The target is a hydrolyase, an Fe-S type tartrate beta subunit/fumarate domain protein.

Target sequence: MIELKTPITFDQIKDLKIGDVVYITGEIITARDQAHLRIRKFLEEGKELPYNFNGSCVFHAGPVIEKKEGQNVLRVVGPTTSIRMEPYADMVGKLGVKAIIGKGGMDQETQKACKKYGYIYLQAAPGCAVKLASGIEKVNGVHWEELSMPEAMWVFKANKFGPLVVGMDAEGNSVYKNLRSSAEKLLNEEKEK

Starting minibinder sequence: MSEEEKERIVDELARFLERMLRRAKARGTHRPLIAFIRADLRYLAGSEEIYRKLRRRLRRRLR

The predicted pose of the binder on its target:
């Protein structure tokens, strides 16, 4: 079992290849559409972020949290469609994020940023929502709760959160691009001959 | 697209996916990878015909 421990170092991920299966232990922070937009705005305005993203693991998710007896209790969590966060690939890398988690794959800008900054994209394994949820031990905190429950940045304590498939590795390989690029190259080479 | 071109694409994609599955099997992690491939195989194949050929070629490995 490959276990990545936050804060994740480049040494932990540098030799991972697309198709590898990993688990996360430590801290995971959720962020989706509005959280990414606000991070960008804060950086543009020189404002200090409420969370240190260096070595972090960002989960593209909008969880359902119940406030019970003064505590935040996770009720439902699953990944959201990651391609919506494609425009933030360079920002994510500049923050020092080492792993992003989601579903549905990502595209060329994220693939390039993975190589440029040394981070990976992890796709949550389909049909594993219950197992993924079991890897979250508790809610450690929240930032920007006024964005709404699904848009806030929730901080989770994780223990072997996964299984997660490496969809894009730190060498810039992509399961989504490598397969299609190989097929396209083969066809183009045949046409040119 | 000719049948020869389709078969070459199917061979290329199948070998790539088989290498990934062999690596995962050696590590005992092939079942989550199988779930991932099954969910996205049609997209990765790029067409319904290539998908059906790939699915048939990989049938035992994707169980």
């Amino acid at each position: 079992m490959i276990e990545l421990k936050t804060p994740i170092t480049f040494d932990q991920i540098k030799d991972l290849k697309i198709g590898d299966v990993v688990y996360i232990t430590g801290e995971i922070i959720t962020a989706r559409d509005q959280a990414h937009l606000r991070i960008r705005k804060f950086l543009e305005e020189g404002k200090e972020l409420p969370y240190n993203f260096n070595g972090s693991c960002v989960f593209h998710a909008g969880p359902v949290i119940e406030k019970k007896e003064g505590q935040n209790v996770l009720r439902v969590v699953g990944p959201t469609t990651s391609i919506r966060m494609e425009p933030y690939a360079d920002m994510v890398g500049k923050l020092g994020v080492k792993a992003i988690i989601g579903k549905g794959g990502m595209d060329q800008e994220t693939q390039k940023a993975c190589k440029k900054y040394g981070y990976i994209y992890l796709q949550a394994a389909p049909g594993c929502a219950v197992k993924l949820a079991s890897g979250i031990e508790k809610v450690n905190g929240v930032h920007w709760e006024e964005l709404s429950m699904p848009e806030a940045m929730w901080v989770f304590k994780a223990n072997k959160f996964g299984p997660l498939v490496v969809g894009m590795d730190a060498e810039g390989n992509s399961v989504y691009k490598n397969l299609r690029s190989s097929a396209e190259k083969l066809l183009n080479e045949e046409k040119e001959k | 697209m000719s049948e020869e071109e389709k078969e070459r694409i199917v061979d290329e994609l199948a070998r790539f996916l088989e290498r990934m599955l062999r690596r995962a099997k050696a590590r005992g992690t092939h079942r989550p990878l199988i779930a991932f491939i099954r969910a996205d195989l049609r997209y990765l194949a790029g067409s319904e015909e290539i998908y059906r050929k790939l699915r048939r070629r990989l049938r035992r490995r994707l169980r």

All structures and binding effects described here are computed predictions, not experimental measurements.

Step 1 combines three substitutions in the binder, p.Ile9Arg, p.Arg27Tyr and p.Phe36Tyr, and ranks lower than the starting design, which remains the incumbent. Originally, Ile9 in helix 1 rests against the target's Ala183, Leu186 and Leu187, and Arg27 forms a salt bridge with its Asp20. Phe36, in helix 2, lies against the target's Gln123, Val165, Val175 and Tyr176. The variant has no reliable placement, and no single substitution can be blamed.

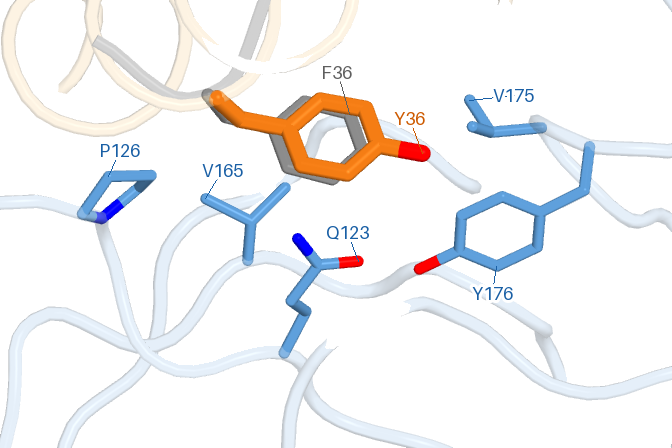
The p.Phe36Tyr site, with the variant laid onto the earlier pose, shows the old side chain in gray, the new one in orange and target residues, including Val165 and Tyr176, in blue. In every panel, a dashed line is a polar contact in that particular model; only those that persist from model to model count as bonds in the text.

Step 2 makes p.Glu12Gln, p.Arg23Phe and p.Phe36Met, and predicted affinity decreases. In helix 1, Glu12 only grazes the target's Ser182, but Arg23 both leans on its Lys17 and pairs with its Asp20. The variant gives up that charge pair along with the ring at position 36, and its binding mode is uncertain. The three effects cannot be separated.

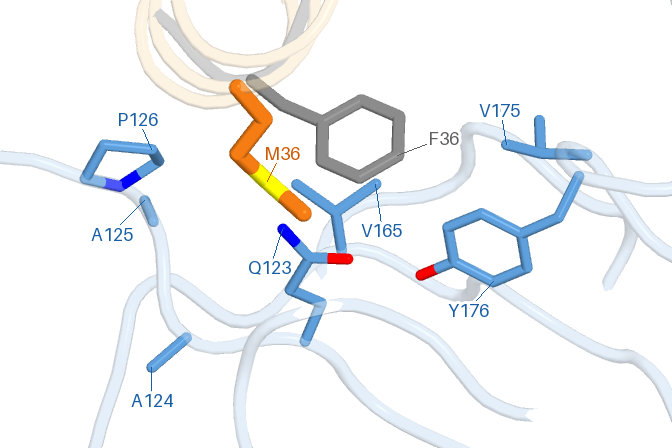
The p.Phe36Met site is overlaid on the earlier pose, with target residues including Gln123, Val165, Val175 and Tyr176.

Step 3, p.Arg23Gln alone, is predicted to diminish binding. Glutamine can form hydrogen bonds, but it is shorter than arginine and has no positive charge to offer the target's Asp20. No dependable pose emerges, which suggests that polarity alone is insufficient here.

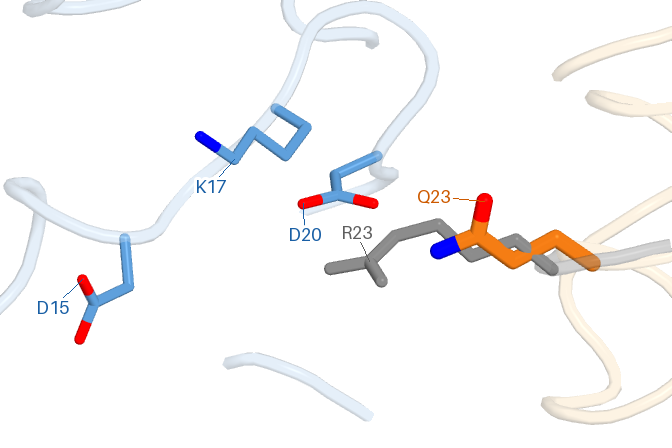
The p.Arg23Gln substitution is shown with the target's Asp15, Lys17 and Asp20.

In step 4, p.Leu33Phe ranks lower than the incumbent. Leu33, in helix 2, makes only light contact with the target's Gly19, Val21 and Val165. A rigid aromatic ring may not fit that space, although the variant is placed too uncertainly to show a clash.

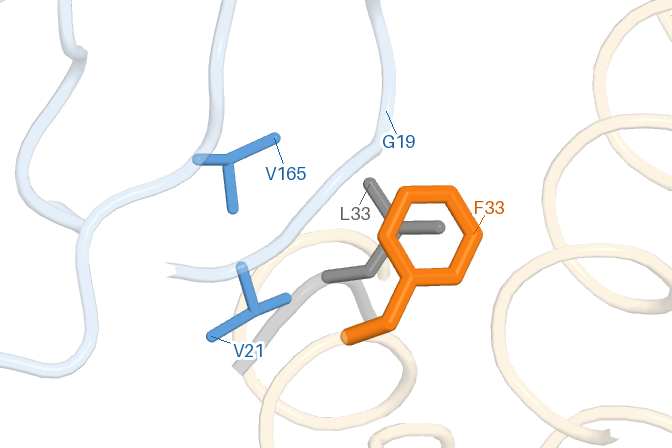
The p.Leu33Phe substitution appears beside the target's Gly19, Val21 and Val165.

Step 5 tries p.Leu33Gly, which is predicted to destabilize the complex. Glycine removes the side chain and tends to weaken helices, and again there is no trustworthy pose. Since both a larger and a smaller residue lose, leucine's size and shape probably matter more than its light contacts imply.

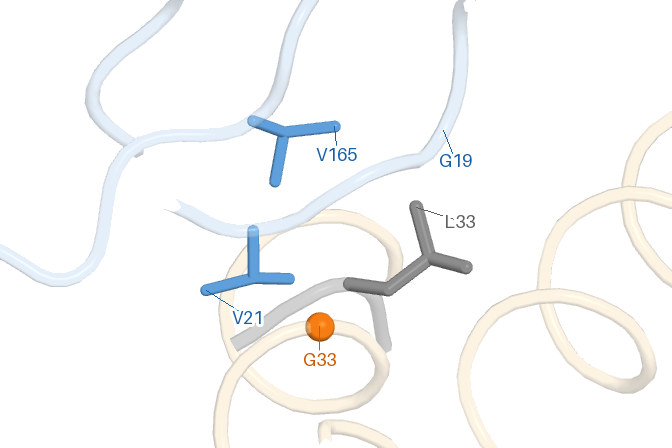
Target residues Gly19, Val21 and Val165 are drawn around p.Leu33Gly.

With p.Phe36Asn in step 6, predicted affinity decreases. A small polar amide replaces the ring that covers the target's Val165, Val175, Tyr176 and Gln123, and the binder finds no clear position. This largely nonpolar patch appears to need a substantial hydrophobic partner. The starting design is still the incumbent.

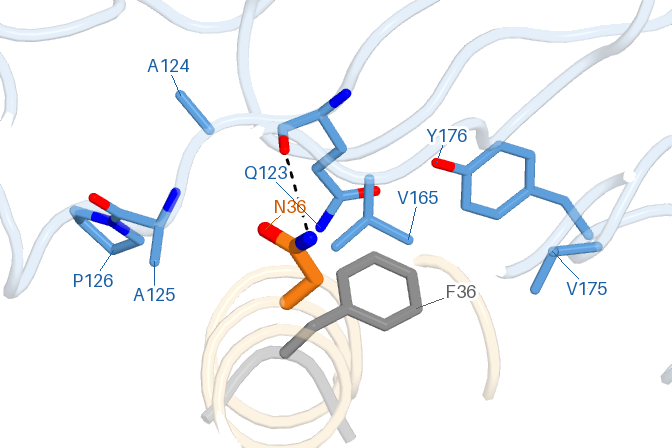
The p.Phe36Asn substitution is shown among target residues including Gln123, Val165, Val175 and Tyr176.

Step 7 combines p.Ile9Arg, p.Asp40Asn and p.Tyr43Glu, and the variant ranks higher, becoming the incumbent. Arg9 makes no persistent contact where isoleucine met the target's Ala183, Leu186 and Leu187. In helix 2, the hydrogen bond from Asp40 to the target's Gln123 gives way to light contact of Asn40 with Gln123 and Tyr176. Position 43 trades a glancing contact with the target's Arg180 for one with Tyr176, and the binder's Met20 loses its packing on the target's Val175.

These thinner contacts do not explain the gain, and no one substitution can take the credit. The result does show that the packing by Ile9 is dispensable in this combination.

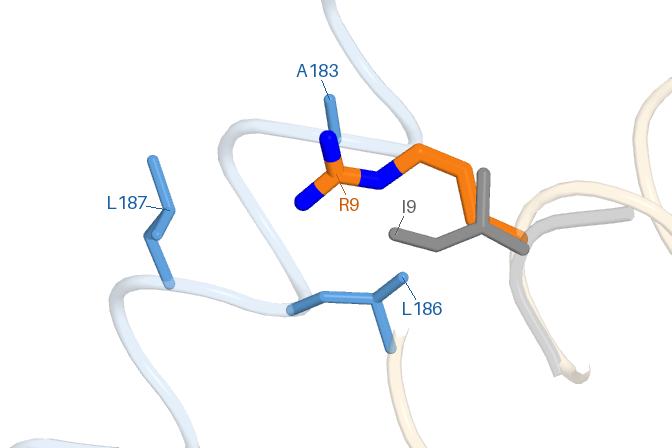
The p.Ile9Arg substitution is drawn with the target's Ala183, Leu186 and Leu187.

Step 8 makes p.Phe36Asn in the new incumbent and is predicted to diminish binding sharply. Here the ring lies on the target's Gln123, Val165 and Val175, and without it the model again cannot place the binder reliably. The same loss in two backgrounds strengthens the case for Phe36 as a hydrophobic anchor.

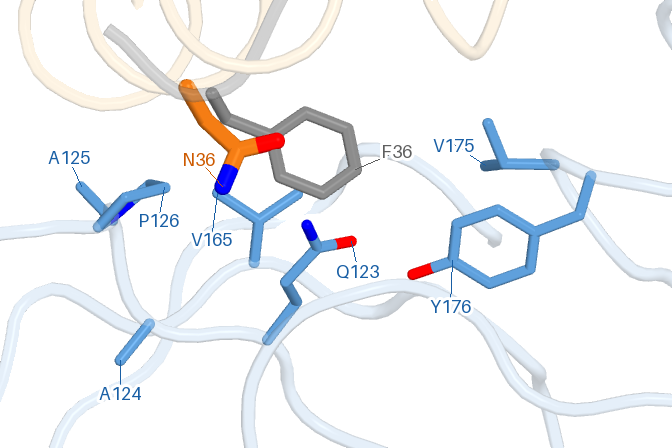
Target residues including Gln123, Val165 and Val175 surround p.Phe36Asn.

Step 9, p.Met20Phe, ranks far lower. Met20, in helix 1, only brushes the target's Ile18, Gly19 and Val175. Methionine is flexible and can adapt to a surface that a stiff ring may fit poorly. That explanation is tentative, since the variant has no convincing pose.

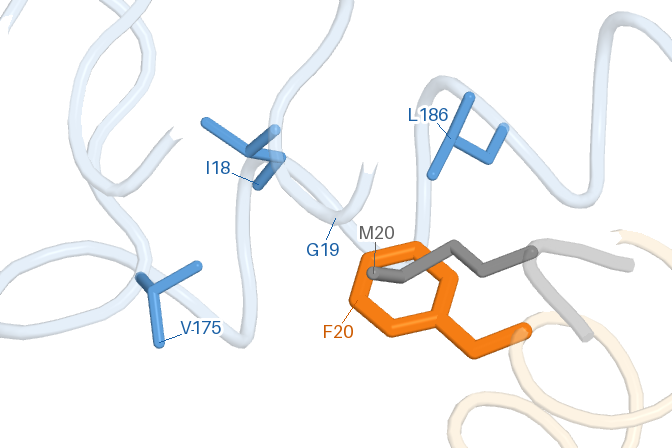
The p.Met20Phe substitution is shown near the target's Ile18, Gly19, Val175 and Leu186.

Step 10 brings together p.Met20Ala, p.Arg27Leu and p.Pro32Lys, and predicted affinity decreases greatly. Alanine shortens the side chain at position 20, and leucine cannot keep the salt bridge to the target's Asp20. Lysine puts a charge in helix 2 where proline sits against the target's Val21 and Pro163. Any of these could contribute, and the pose is too uncertain to tell.

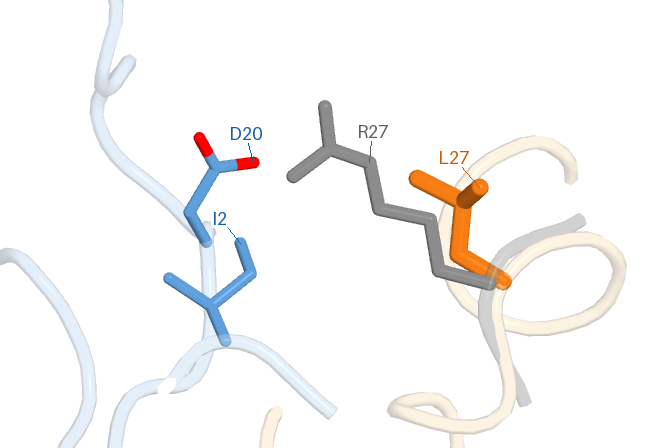
The p.Arg27Leu site is superimposed on the earlier pose, with the target's Ile2 and Asp20.

In step 11, p.Leu13Glu is predicted to boost binding and is carried forward. Leu13, in helix 1, packed against the target's Leu179, whereas glutamate forms salt bridges with its Lys177 and Arg180 as the binder shifts. The binder's Phe16 moves from Leu179 to Arg180, its Leu44 also leaves Leu179, and its Met20 regains the target's Val175. The binder's Arg9 now approaches the like charge of Lys177. Pairing with the two basic side chains appears to outweigh that repulsion and the lost hydrophobic contacts.

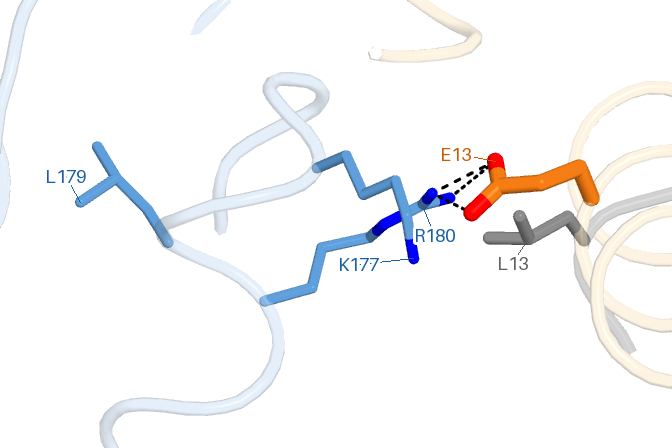
The p.Leu13Glu substitution appears with the target's Lys177, Leu179 and Arg180.

Step 12, p.Arg23Trp, is predicted to destabilize the complex severely. Tryptophan has ample surface to offer the target's Lys17 but cannot form a salt bridge with its Asp20, and no credible placement is found. Bulk seems to be no substitute for arginine's charge and reach.

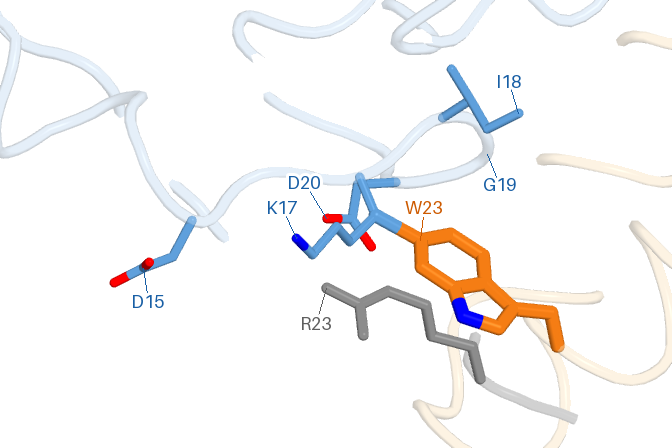
The p.Arg23Trp substitution is shown beside target residues including Lys17 and Asp20.

With p.Arg23Asn in step 13, the design ranks far lower. The short, neutral side chain keeps no lasting contact with the target, giving up both Lys17 and Asp20. The binder moves, so that its Glu13 and Phe16 lose the target's Arg180. Its Phe36 gains the target's Tyr176, and its Arg9 moves away from Lys177, but these apparently do not compensate. Arg23 may help set the position of the whole helix.

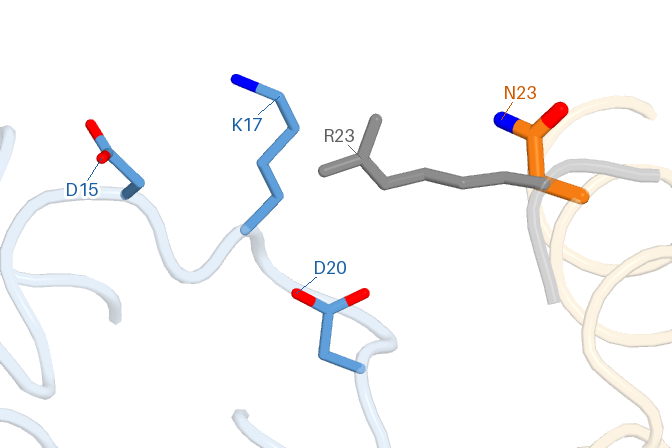
Target residues Asp15, Lys17 and Asp20 are drawn with p.Arg23Asn.

Step 14 makes p.Glu43Pro, and predicted affinity decreases. Glu43 lightly touches the target's Gly105 and Tyr176, while proline holds no regular contact and the pose changes. Proline lacks a backbone amide hydrogen and often distorts helices, so the cost may come from the shape of helix 2 as well as the lost contacts.

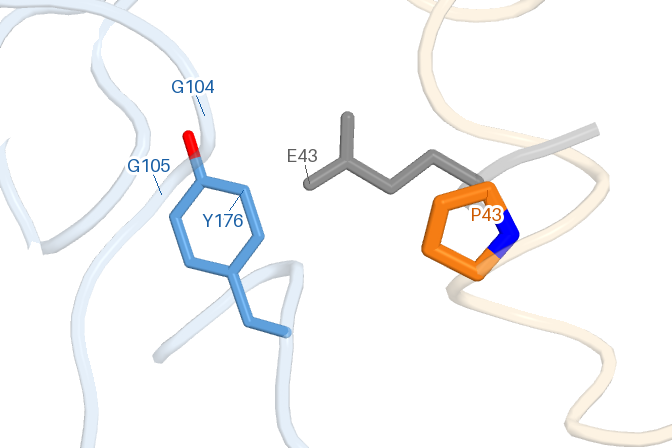
The p.Glu43Pro substitution is shown with the target's Gly104, Gly105 and Tyr176.

Step 15, p.Arg23Glu, is predicted to diminish binding greatly. It reverses the charge facing the target's Asp20, and the new side chain has no stable contact. As with asparagine, the binder shifts, Glu13 and Phe16 lose the target's Arg180, and Phe36 gains its Tyr176. The binder's Phe16 and Leu17 settle on the target's Leu179. Repulsion may contribute, but neutral replacements also lose, so the missing arginine interactions are the likelier common cause.

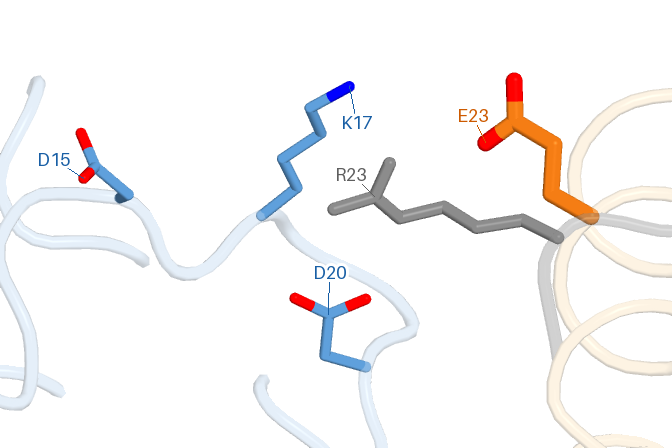
The p.Arg23Glu substitution appears near the target's Asp15, Lys17 and Asp20.

In step 16, p.Phe16Tyr ranks lower. Phe16, in helix 1, contacts the target's Ile18, Val175 and Arg180. In a shifted pose, tyrosine keeps Ile18 but otherwise lies against Leu179, Ala183 and Leu186. The target's Arg180 exchanges the binder's Glu13 for Glu12 as its salt-bridge partner and comes against the positively charged Arg9, while the binder's Met20 loses Val175. The added hydroxyl seems to favor a poorer arrangement overall.

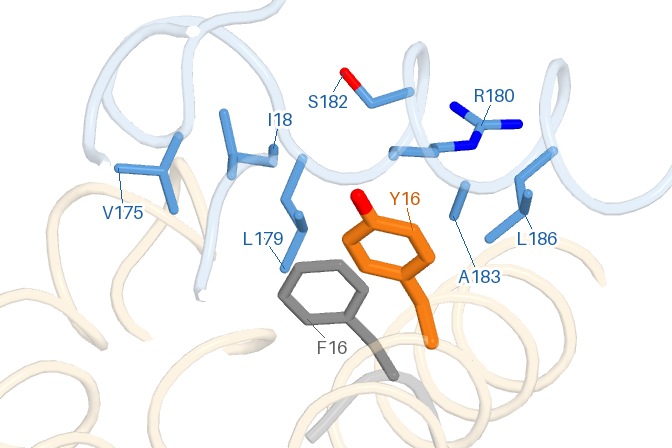
The p.Phe16Tyr substitution is drawn among target residues including Ile18, Leu179, Arg180 and Leu186.

Step 17, p.Phe16Glu, is predicted to stabilize the complex and becomes the incumbent. Glutamate still packs on the target's Ile18 and adds a salt bridge to its Lys177, which neither aromatic residue can form. The binder's Met20 now rests on the target's Ile18 and Gly19, and its Leu44 on Tyr176. The binder's Arg9 is no longer close to Lys177, though Glu13 loses its bridge to Arg180. A smaller, acidic side chain plausibly suits the nearby lysine and lets neighboring residues fit more closely.

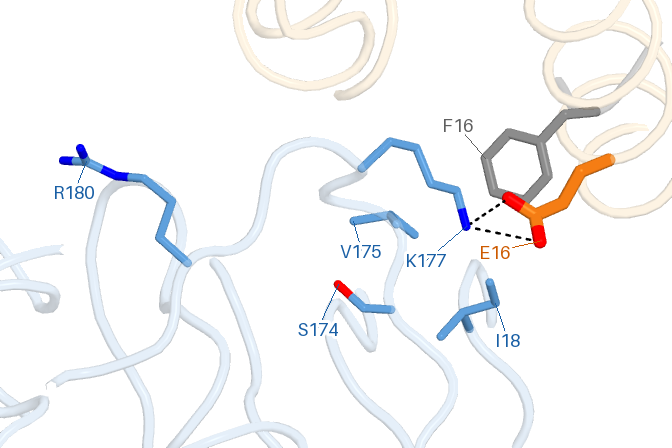
The p.Phe16Glu substitution is shown with target residues including Ile18, Val175, Lys177 and Arg180.

With p.Leu44Ile in step 18, predicted affinity increases, and the substitution is kept. Leu44, in helix 2, contacts the target's Val175 and Tyr176. Isoleucine keeps only Val175, while the binder's Phe36 picks up Tyr176. The target's Lys177 gains a backbone-to-backbone hydrogen bond with Glu43, and its salt bridge passes from Glu16 to Glu13. The binder's Met20 loses its packing on Gly19. Isoleucine has the same size as leucine but branches nearer the backbone, so the gain probably comes from a subtle reseating of the interface.

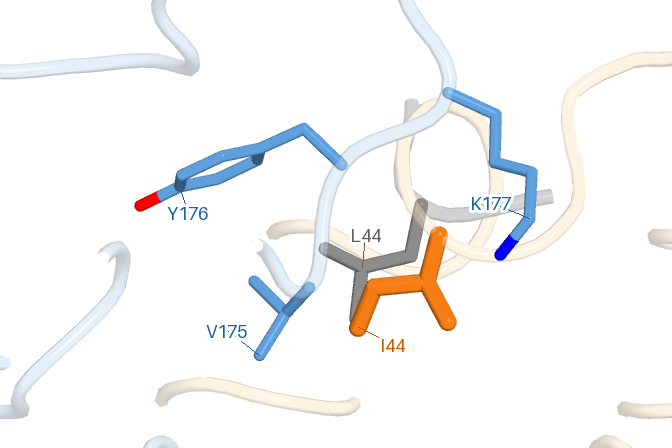
The p.Leu44Ile substitution appears beside the target's Val175, Tyr176 and Lys177.

This variant is the best design overall, ranking far higher than the start, with a confidently predicted interface. It carries p.Ile9Arg, p.Leu13Glu, p.Phe16Glu, p.Asp40Asn, p.Tyr43Glu and p.Leu44Ile.

Final minibinder sequence: MSEEEKERRVDEEARELERMLRRAKARGTHRPLIAFIRANLREIAGSEEIYRKLRRRLRRRLR

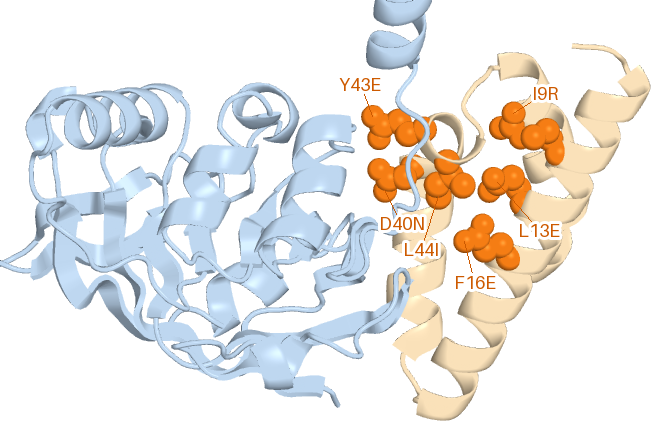
The whole final complex shows the target in pale blue, the binder in pale orange and the side chains that differ from the start as orange spheres.

The predictions favor a binder with a hydrophobic center and matched charges on either side. At the center, Phe36 covers the target's Gln123, Val165, Val175 and Tyr176. Around it, medium-sized nonpolar side chains are preferred: Met20 on the target's Ile18, Leu33 on Gly19 and Ile44 on Val175. The binder's Thr29 and Pro32 meet the target's Val21, Pro32 also meets Pro163, and Ala39 meets Pro126, although none of these three is tested alone.

On one side, the target's Asp20 pairs with the binder's Arg23 and Arg27. The evidence is strongest for Arg23, where every replacement tried ranks lower, whereas Arg27 is changed only in combinations. On the other side, the target's Lys177 favors acidic partners. Glutamates at binder positions 13 and 16 each improve predicted binding, though only Glu13 holds the salt bridge in the final model. The binder's Asn40 hydrogen-bonds to the target's Gln123, and its Glu43 to the backbone of Gly105 and Lys177, but their separate contributions remain unknown.

The predictions argue against removing the positive charge at binder position 23, putting a small polar residue at 36, or placing phenylalanine at 20 or 33. They also disfavor tyrosine at 16, glycine at 33 and proline at 43. Hydrophobic contact with the target's Leu179, Leu186 and Leu187 appears dispensable, since the best design does without it.